# Minibinder design against TsaE

The target is the tRNA threonylcarbamoyladenosine biosynthesis protein TsaE from Alphaproteobacteria.

Target sequence: MKDELKIVLSSLKKTKLIANIFSKYSKKGLFISLYGALGTGKTTFADFLINSISKKKINVTSPTFSLVNIYQIEELRIWHYDLYRLDNKLEIFSLDFEEALDDMIIMEWPEIATEYLPNDRIEIKFEEDYRSKLNMKIYFQGNITFKNSIYERIKRIN

Starting minibinder sequence: MILKVKIGNYIVEVDADWFLSQVHREEDIGKVKVVVELEPGIFAKTTLMQSDDGNLYFQLKLIELKDGVVSVIEIKEVPVQ

In silico complex, binder last:
Amino acid sequence: MKDELKIVLSSLKKTKLIANIFSKYSKKGLFISLYGALGTGKTTFADFLINSISKKKINVTSPTFSLVNIYQIEELRIWHYDLYRLDNKLEIFSLDFEEALDDMIIMEWPEIATEYLPNDRIEIKFEEDYRSKLNMKIYFQGNITFKNSIYERIKRIN
Amino acid sequence: MILKVKIGNYIVEVDADWFLSQVHREEDIGKVKVVVELEPGIFAKTTLMQSDDGNLYFQLKLIELKDGVVSVIEIKEVPVQ
Repeated sequence: MKDELKIVLSSLKKTKLIANIFSKYSKKGLFISLYGALGTGKTTFADFLINSISKKKINVTSPTFSLVNIYQIEELRIWHYDLYRLDNKLEIFSLDFEEALDDMIIMEWPEIATEYLPNDRIEIKFEEDYRSKLNMKIYFQGNITFKNSIYERIKRIN
Repeated sequence: MILKVKIGNYIVEVDADWFLSQVHREEDIGKVKVVVELEPGIFAKTTLMQSDDGNLYFQLKLIELKDGVVSVIEIKEVPVQ
């Protein structure tokens, strides 16, 4: 059952604040899927999120061509996928997805691999509305025990 | 040469010559992989690996998608020859 939270992304500062909130719940087994057209802020959000977890500045680059970049932050491994260029859903296993599921995953363009995604996941959809304003819609799939805490923290940053 | 590898209740065919033909540099070892769907929701991933002694072997992973959960059922390692 889906819960929806809609947020107007009025600035990069707001995007960074939201990413910082998610970073507080980073852990092995956390899966975040990022949806949206090219240039709507998916990689920017991932950059802010990874850097909010890290004590050191990390150069986060788009994995559009590498398909996956891996970041080790203390004991947490983060797999940053971009499946935009994937032609066959089975290829995700060549990117070691079955190993990544034991770690934290941030996945851009997840559509081709939908049937392989864990039931317990956070979906974030980046959209432009009819006035060309960027919006973020957040959906908590399955059993995300900290969803209400995230809800309350996000509501306070308006 | 085709190797027939039993993993779980499946026999997986591995084209050893094809795998070796994909290696042009030592760093390619570990990056040559083949994934096949044996039946709906059951996958075999074969990876060309090198042991600390320098010997080549295949690592096979039997991967299952069941009730929305992806898991590794079994891992088997066999020498290339």

All structures and binding effects described here are computed predictions, and none has been measured.

## The charged side of the binder's sheet

Trial 1 makes the binder substitutions Glu37Met + Lys45Glu, and the modelled interaction gets weaker than in the starting design, which serves as the baseline. Lys45, on strand 4, forms salt bridges with the target's Asp96 and Glu98, lies against its Phe93 and hydrogen bonds to that residue's backbone. Glutamate loses these contacts and puts a negative charge near Asp96.

The binder also settles into a different pose. Glu37 on strand 3 only grazes the target's Leu90, whereas Met37 rests against the target's Leu67 and Arg85. Charge repulsion is a likely cause of the loss, although the substitutions are not tested separately here.

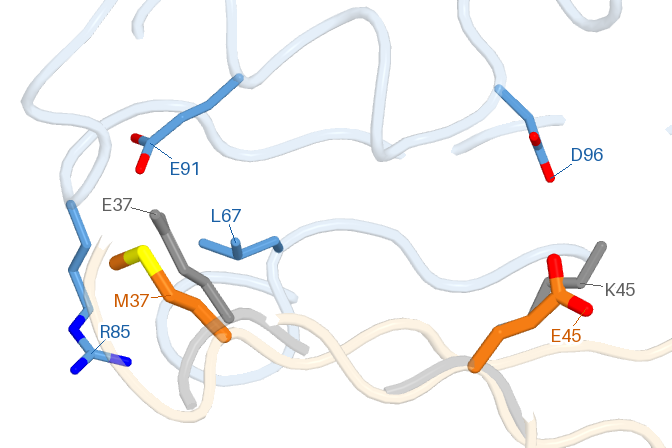
Lys45Glu + Glu37Met with the old binder laid onto the new pose, showing old side chains in gray, new ones in orange, and target Leu67, Arg85, Glu91 and Asp96 in blue. Throughout, dashed lines are the polar contacts of just the one model drawn; the text follows the consensus of the predictions, so the two can differ.

Trial 2, Lys61Glu + Gly68Ala, is expected to reduce affinity sharply. In the baseline, Lys61 on strand 5 pairs with the target's Glu98 and Glu99, while the loop residue Gly68 just brushes the target's Leu117, Pro118 and Asn119. The variant cannot be placed reliably on the target, so its contacts are unknown. A glutamate at position 61 would plausibly turn attraction into repulsion, and alanine may also restrict the loop.

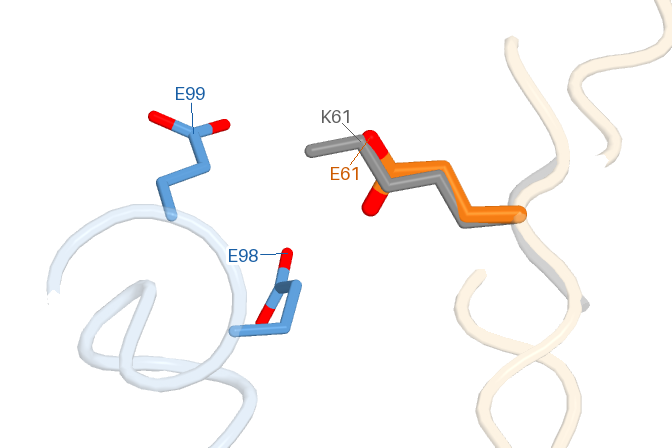
Lys61Glu beside target Glu98 and Glu99, with the variant laid onto the earlier design's pose.

## Strand 6 and the neighboring strands

With Phe19His + Val70Ile in trial 3, the modelled interaction gets stronger. Position 19, in the binder's first helix, has no lasting contact with the target as either residue. Val70, on strand 6, sits against a hydrophobic patch made of the target's Phe93, Leu101 and Tyr116. Isoleucine keeps those contacts and, with its extra carbon, also reaches the target's Phe97 and Glu98. Fuller packing is the likeliest explanation, though a contribution from His19 cannot be excluded. Both substitutions carry forward into the new baseline.

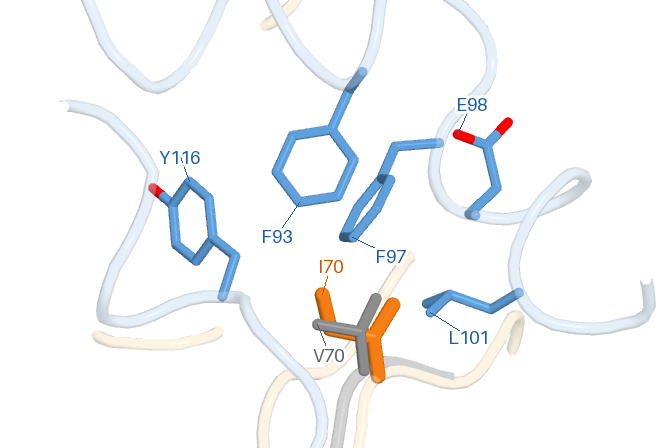
Val70Ile among target Phe93, Phe97, Glu98, Leu101 and Tyr116.

Trial 4 introduces Lys33Glu + Asp67Glu, and predicted affinity falls steeply. Lys33, on strand 3, forms a salt bridge with the target's Asp96 and lies along its Ser94, donating a hydrogen bond to the serine's backbone. Glu33 has no stable partner, and the pose changes. The binder's loop residue 67 trades a faint contact with the target's Asn119 for an equally faint one with Asn59. As before, a lysine facing an acidic residue has been reversed in charge, which probably contributes to the loss.

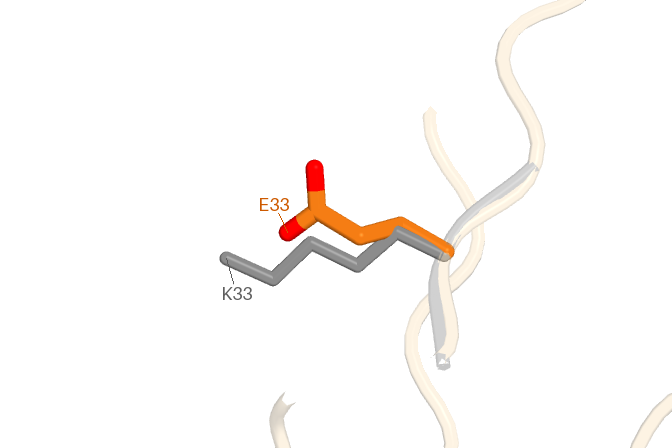
Lys33Glu with the old binder laid onto the new pose and no target residue near enough to be drawn.

The single substitution Ile63Leu in trial 5 is expected to reduce affinity. On strand 5, either side chain touches the target's Phe93 and Glu98. The difference appears next door, where the binder's Ile70 and Val72 both lose contact with Glu98. Leucine has the same size as isoleucine but branches farther from the backbone, so the shape of residue 63 seems to influence how strand 6 meets the target.

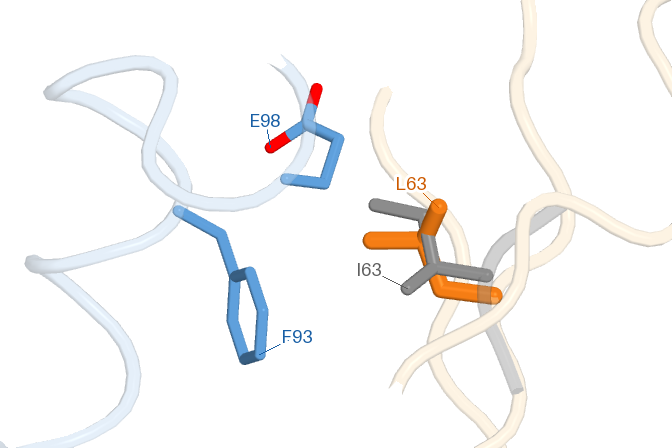
Ile63Leu next to target Phe93 and Glu98.

Trial 6 combines Ile63His + Asp67Thr, and the modelled interaction gets much weaker. No dependable pose emerges for this variant. Histidine puts a polar ring where Ile63 fits against the target's Phe93 and Glu98, which could disrupt the middle of the interface. The binder's Asp67 only skims the target's Asn119 in this baseline, making it the less obvious cause, but its effect is not isolated.

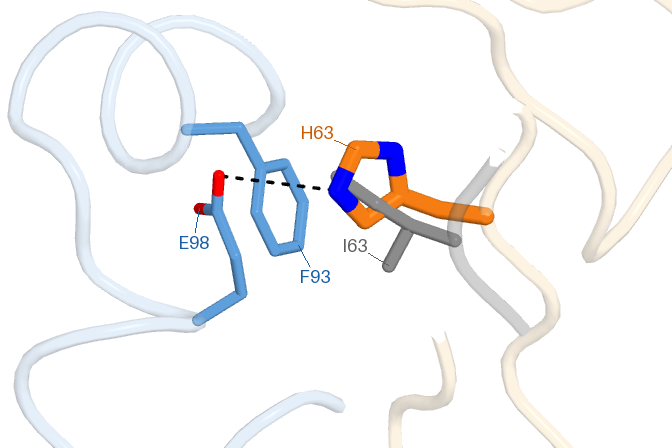
Ile63His with target Phe93 and Glu98.

In trial 7, Val69Lys is expected to enhance affinity. Neither valine nor lysine at this strand 6 position keeps a contact with the target, so direct contacts do not explain the gain. The added positive charge may complement the acidic site from a distance, or lysine may simply suit an exposed position better. Lys69 joins His19 and Ile70 in the baseline.

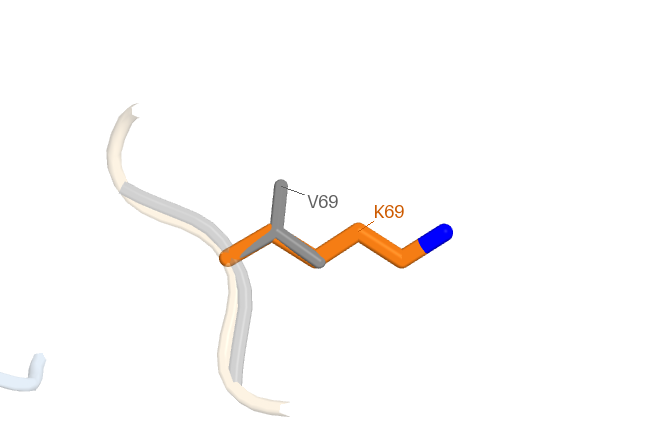
Val69Lys, with no target residue within drawing range.

## Around the target's Phe93 and Tyr116

Phe43Trp + Leu65Ala, in trial 8, makes the modelled interaction far weaker. Phe43 on strand 4 spans the target's Leu90, Phe93 and Tyr116, and Leu65 on strand 5 also leans on Tyr116. Tryptophan keeps Leu90 and Phe93 but loses Tyr116, while the small Ala65 touches both Phe93 and Tyr116.

Other contacts shift as well. The binder's Val35 takes over from Lys33 in packing against the target's Ser94, and a backbone hydrogen bond that the baseline's Asp67 now makes to the target's Asn119 disappears. Enlarging one side chain while shrinking another appears to seat the sheet less well.

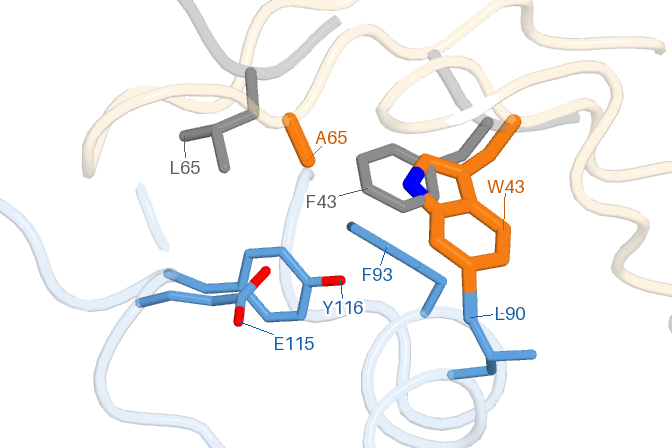
Phe43Trp + Leu65Ala with target Leu90, Phe93, Glu115 and Tyr116.

Trial 9 pairs Glu37Asp + Ile63His, with a large expected reduction in affinity. In the baseline, Glu37 rests on the target's Leu90, which the shorter aspartate might fail to reach, and Ile63 meets the target's Phe93 and Glu98. The variant's placement is too uncertain to reveal new contacts. The same result in trial 6 casts suspicion on the shared His63, although neither trial tests it alone.

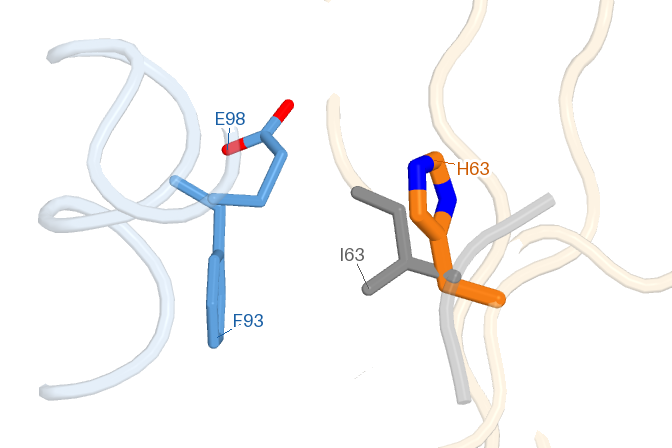
Ile63His, one of this trial's substitutions, beside target Phe93 and Glu98.

For Lys33Met + Phe43Leu in trial 10, the modelled interaction gets much weaker. Methionine still lies against the target's Ser94, but without an amino group it loses both the backbone hydrogen bond and the salt bridge to Asp96. Leu43 retains the target's Leu90 and Phe93 and gives up Tyr116. Either change could matter, but the result raises the possibility that merely removing the charge at position 33 is costly.

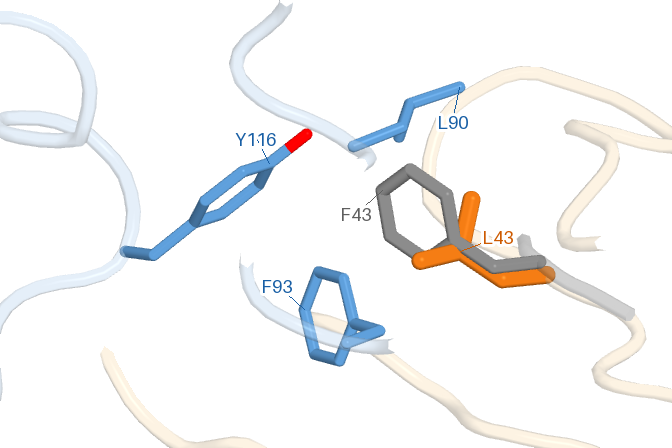
Phe43Leu facing target Leu90, Phe93 and Tyr116.

Trial 11, Leu65Glu + Val72Asp, is expected to reduce affinity greatly. Leu65 normally contacts the target's Tyr116, and Val72 on strand 6 contacts its Glu98. The variant has no trustworthy pose. Both substitutions exchange a nonpolar group for a carboxylate, one near the target's Glu115 and the other near Glu98, so repulsion and lost packing are both plausible.

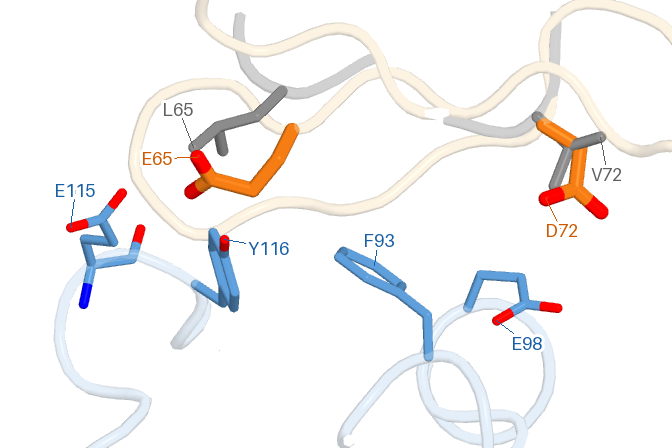
Leu65Glu + Val72Asp laid onto the earlier design's pose, with target Phe93, Glu98, Glu115 and Tyr116.

Phe43Val alone, in trial 12, leaves predicted affinity about the same. Valine stays on the target's Phe93 but no longer reaches Leu90 or Tyr116. Meanwhile the binder's Leu65 gains a contact with Phe93, which may compensate. An aromatic ring at position 43 thus appears dispensable, and this points toward Lys33Met as the more likely problem in trial 10. The baseline keeps Phe43.

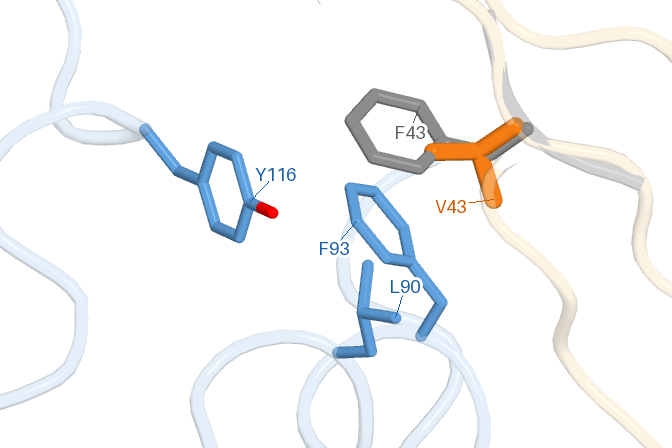
Phe43Val with target Leu90, Phe93 and Tyr116.

## Strand 5 and the lysines near the target's Asp96

Trial 13 makes Ile63Thr + Leu65His, and the modelled interaction weakens markedly. The original side chains give strand 5 a nonpolar surface, with Ile63 against the target's Phe93 and Glu98 and Leu65 against its Tyr116. Threonine keeps isoleucine's branching but is smaller and carries a hydroxyl, and histidine is also polar. They probably match the target's aromatic rings poorly, though no reliable pose is available to check this.

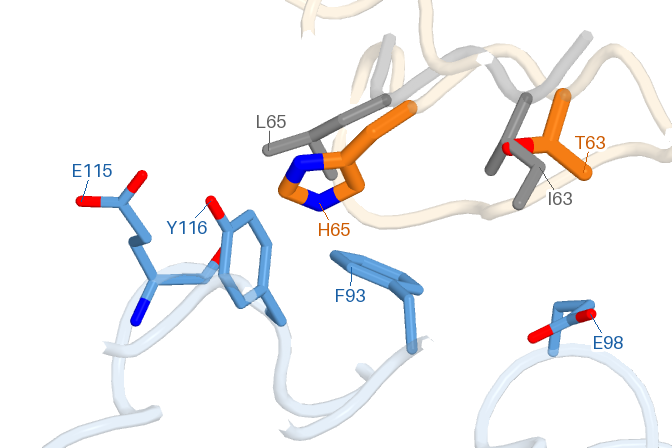
Ile63Thr + Leu65His near target Phe93, Glu98, Glu115 and Tyr116.

In trial 14, Lys33Tyr + Leu65Ile brings a large drop in expected affinity. The binder's position on the target is again unresolved. Tyrosine cannot replace the salt bridge between Lys33 and the target's Asp96, and its ring may fit badly beside Ser94. Isoleucine at 65 is chemically the milder change, but its different branching could disturb the contact with the target's Tyr116.

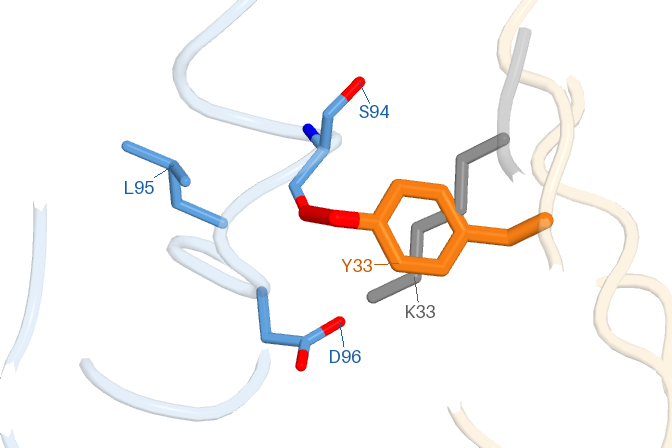
Lys33Tyr alongside target Ser94, Leu95 and Asp96.

With Leu65Lys in trial 15, the modelled interaction is essentially unchanged. Lysine preserves the contact with the target's Tyr116, presumably through its long hydrocarbon stem, and extends to Glu115 without forming a salt bridge. Elsewhere, the binder's Asp67 loses its backbone hydrogen bond to the target's Asn119, and Ile70 loses touch with the target's Glu98. These gains and losses may cancel. Position 65 can accommodate a positive charge, but Leu65 stays in the baseline.

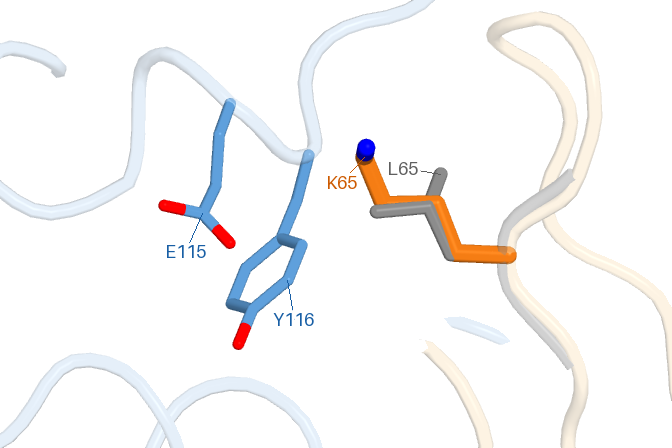
Leu65Lys beside target Glu115 and Tyr116.

Trial 16 tests Lys45Val, which is expected to reduce affinity substantially. Valine gives up the salt bridges to the target's Asp96 and Glu98 and the hydrogen bond to the Phe93 backbone, leaving only a glancing contact with Phe93. The binder's Val35 picks up the target's Ser94, while the bond from Asp67 to the target's Asn119 is lost. No negative charge is introduced here, which suggests that the lysine's polar contacts are valuable in themselves.

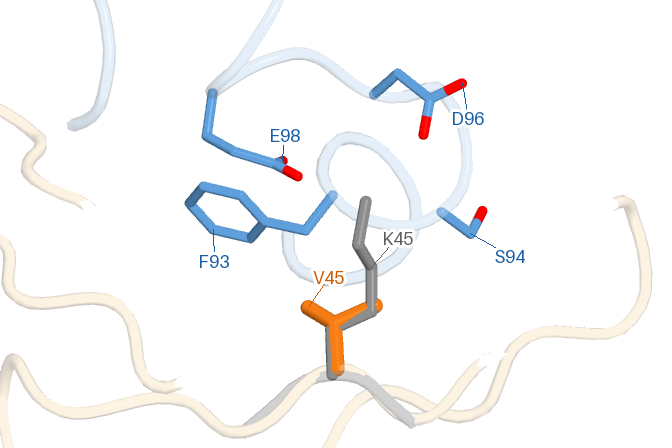
Lys45Val with target Phe93, Ser94, Asp96 and Glu98.

Ile63Val, in trial 17, makes the modelled interaction much weaker. Valine is only one carbon smaller and still touches the target's Glu98, but it no longer reaches Phe93. Leucine keeps that contact in trial 5 and costs less. Together the results suggest that position 63 needs both enough reach to meet Phe93 and isoleucine's particular shape.

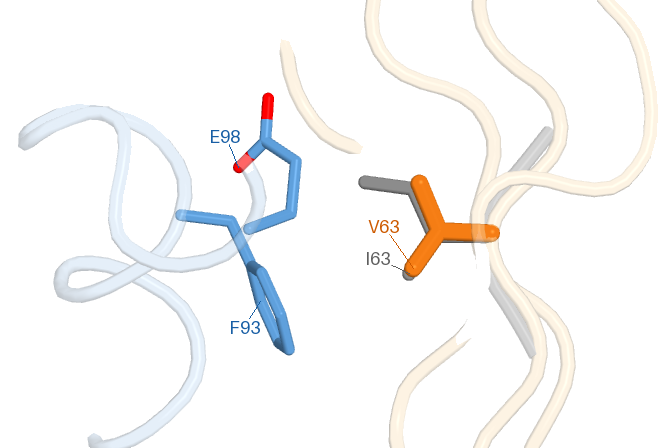
Ile63Val next to target Phe93 and Glu98.

## The whole interface

The best design overall is the baseline set in trial 7, carrying Phe19His + Val69Lys + Val70Ile. Its modelled interaction is much stronger than that of the starting design, and its interface is predicted with confidence.

Final minibinder sequence: MILKVKIGNYIVEVDADWHLSQVHREEDIGKVKVVVELEPGIFAKTTLMQSDDGNLYFQLKLIELKDGKISVIEIKEVPVQ

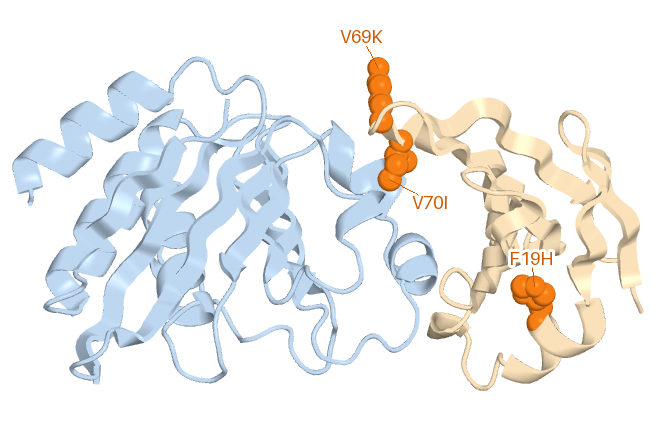
The final complex, with the target in pale blue, the binder in pale orange, and the side chains from Phe19His + Val69Lys + Val70Ile as orange spheres.

The predictions favor a binder with closely fitted nonpolar side chains over the target's Phe93, Leu101 and Tyr116. Isoleucine is preferred at binder position 63, where even leucine and valine fall short. Isoleucine at 70 covers more of the patch than valine, although its gain comes together with His19. Val35 and Val72 supply further packing. Positions 43 and 65 allow some latitude, accepting valine and lysine respectively with little predicted change.

Beside this core, the predictions favor lysines at binder positions 33, 45 and 61 to pair with the target's Asp96, Glu98 and Glu99. The evidence is most direct for Lys45, since the others are changed only in combination. Lysine at 69 is also favored despite having no steady partner. The changes to avoid are removing the contacting lysines, adding acidic residues opposite the target's carboxylates, and making position 63 shorter or more polar.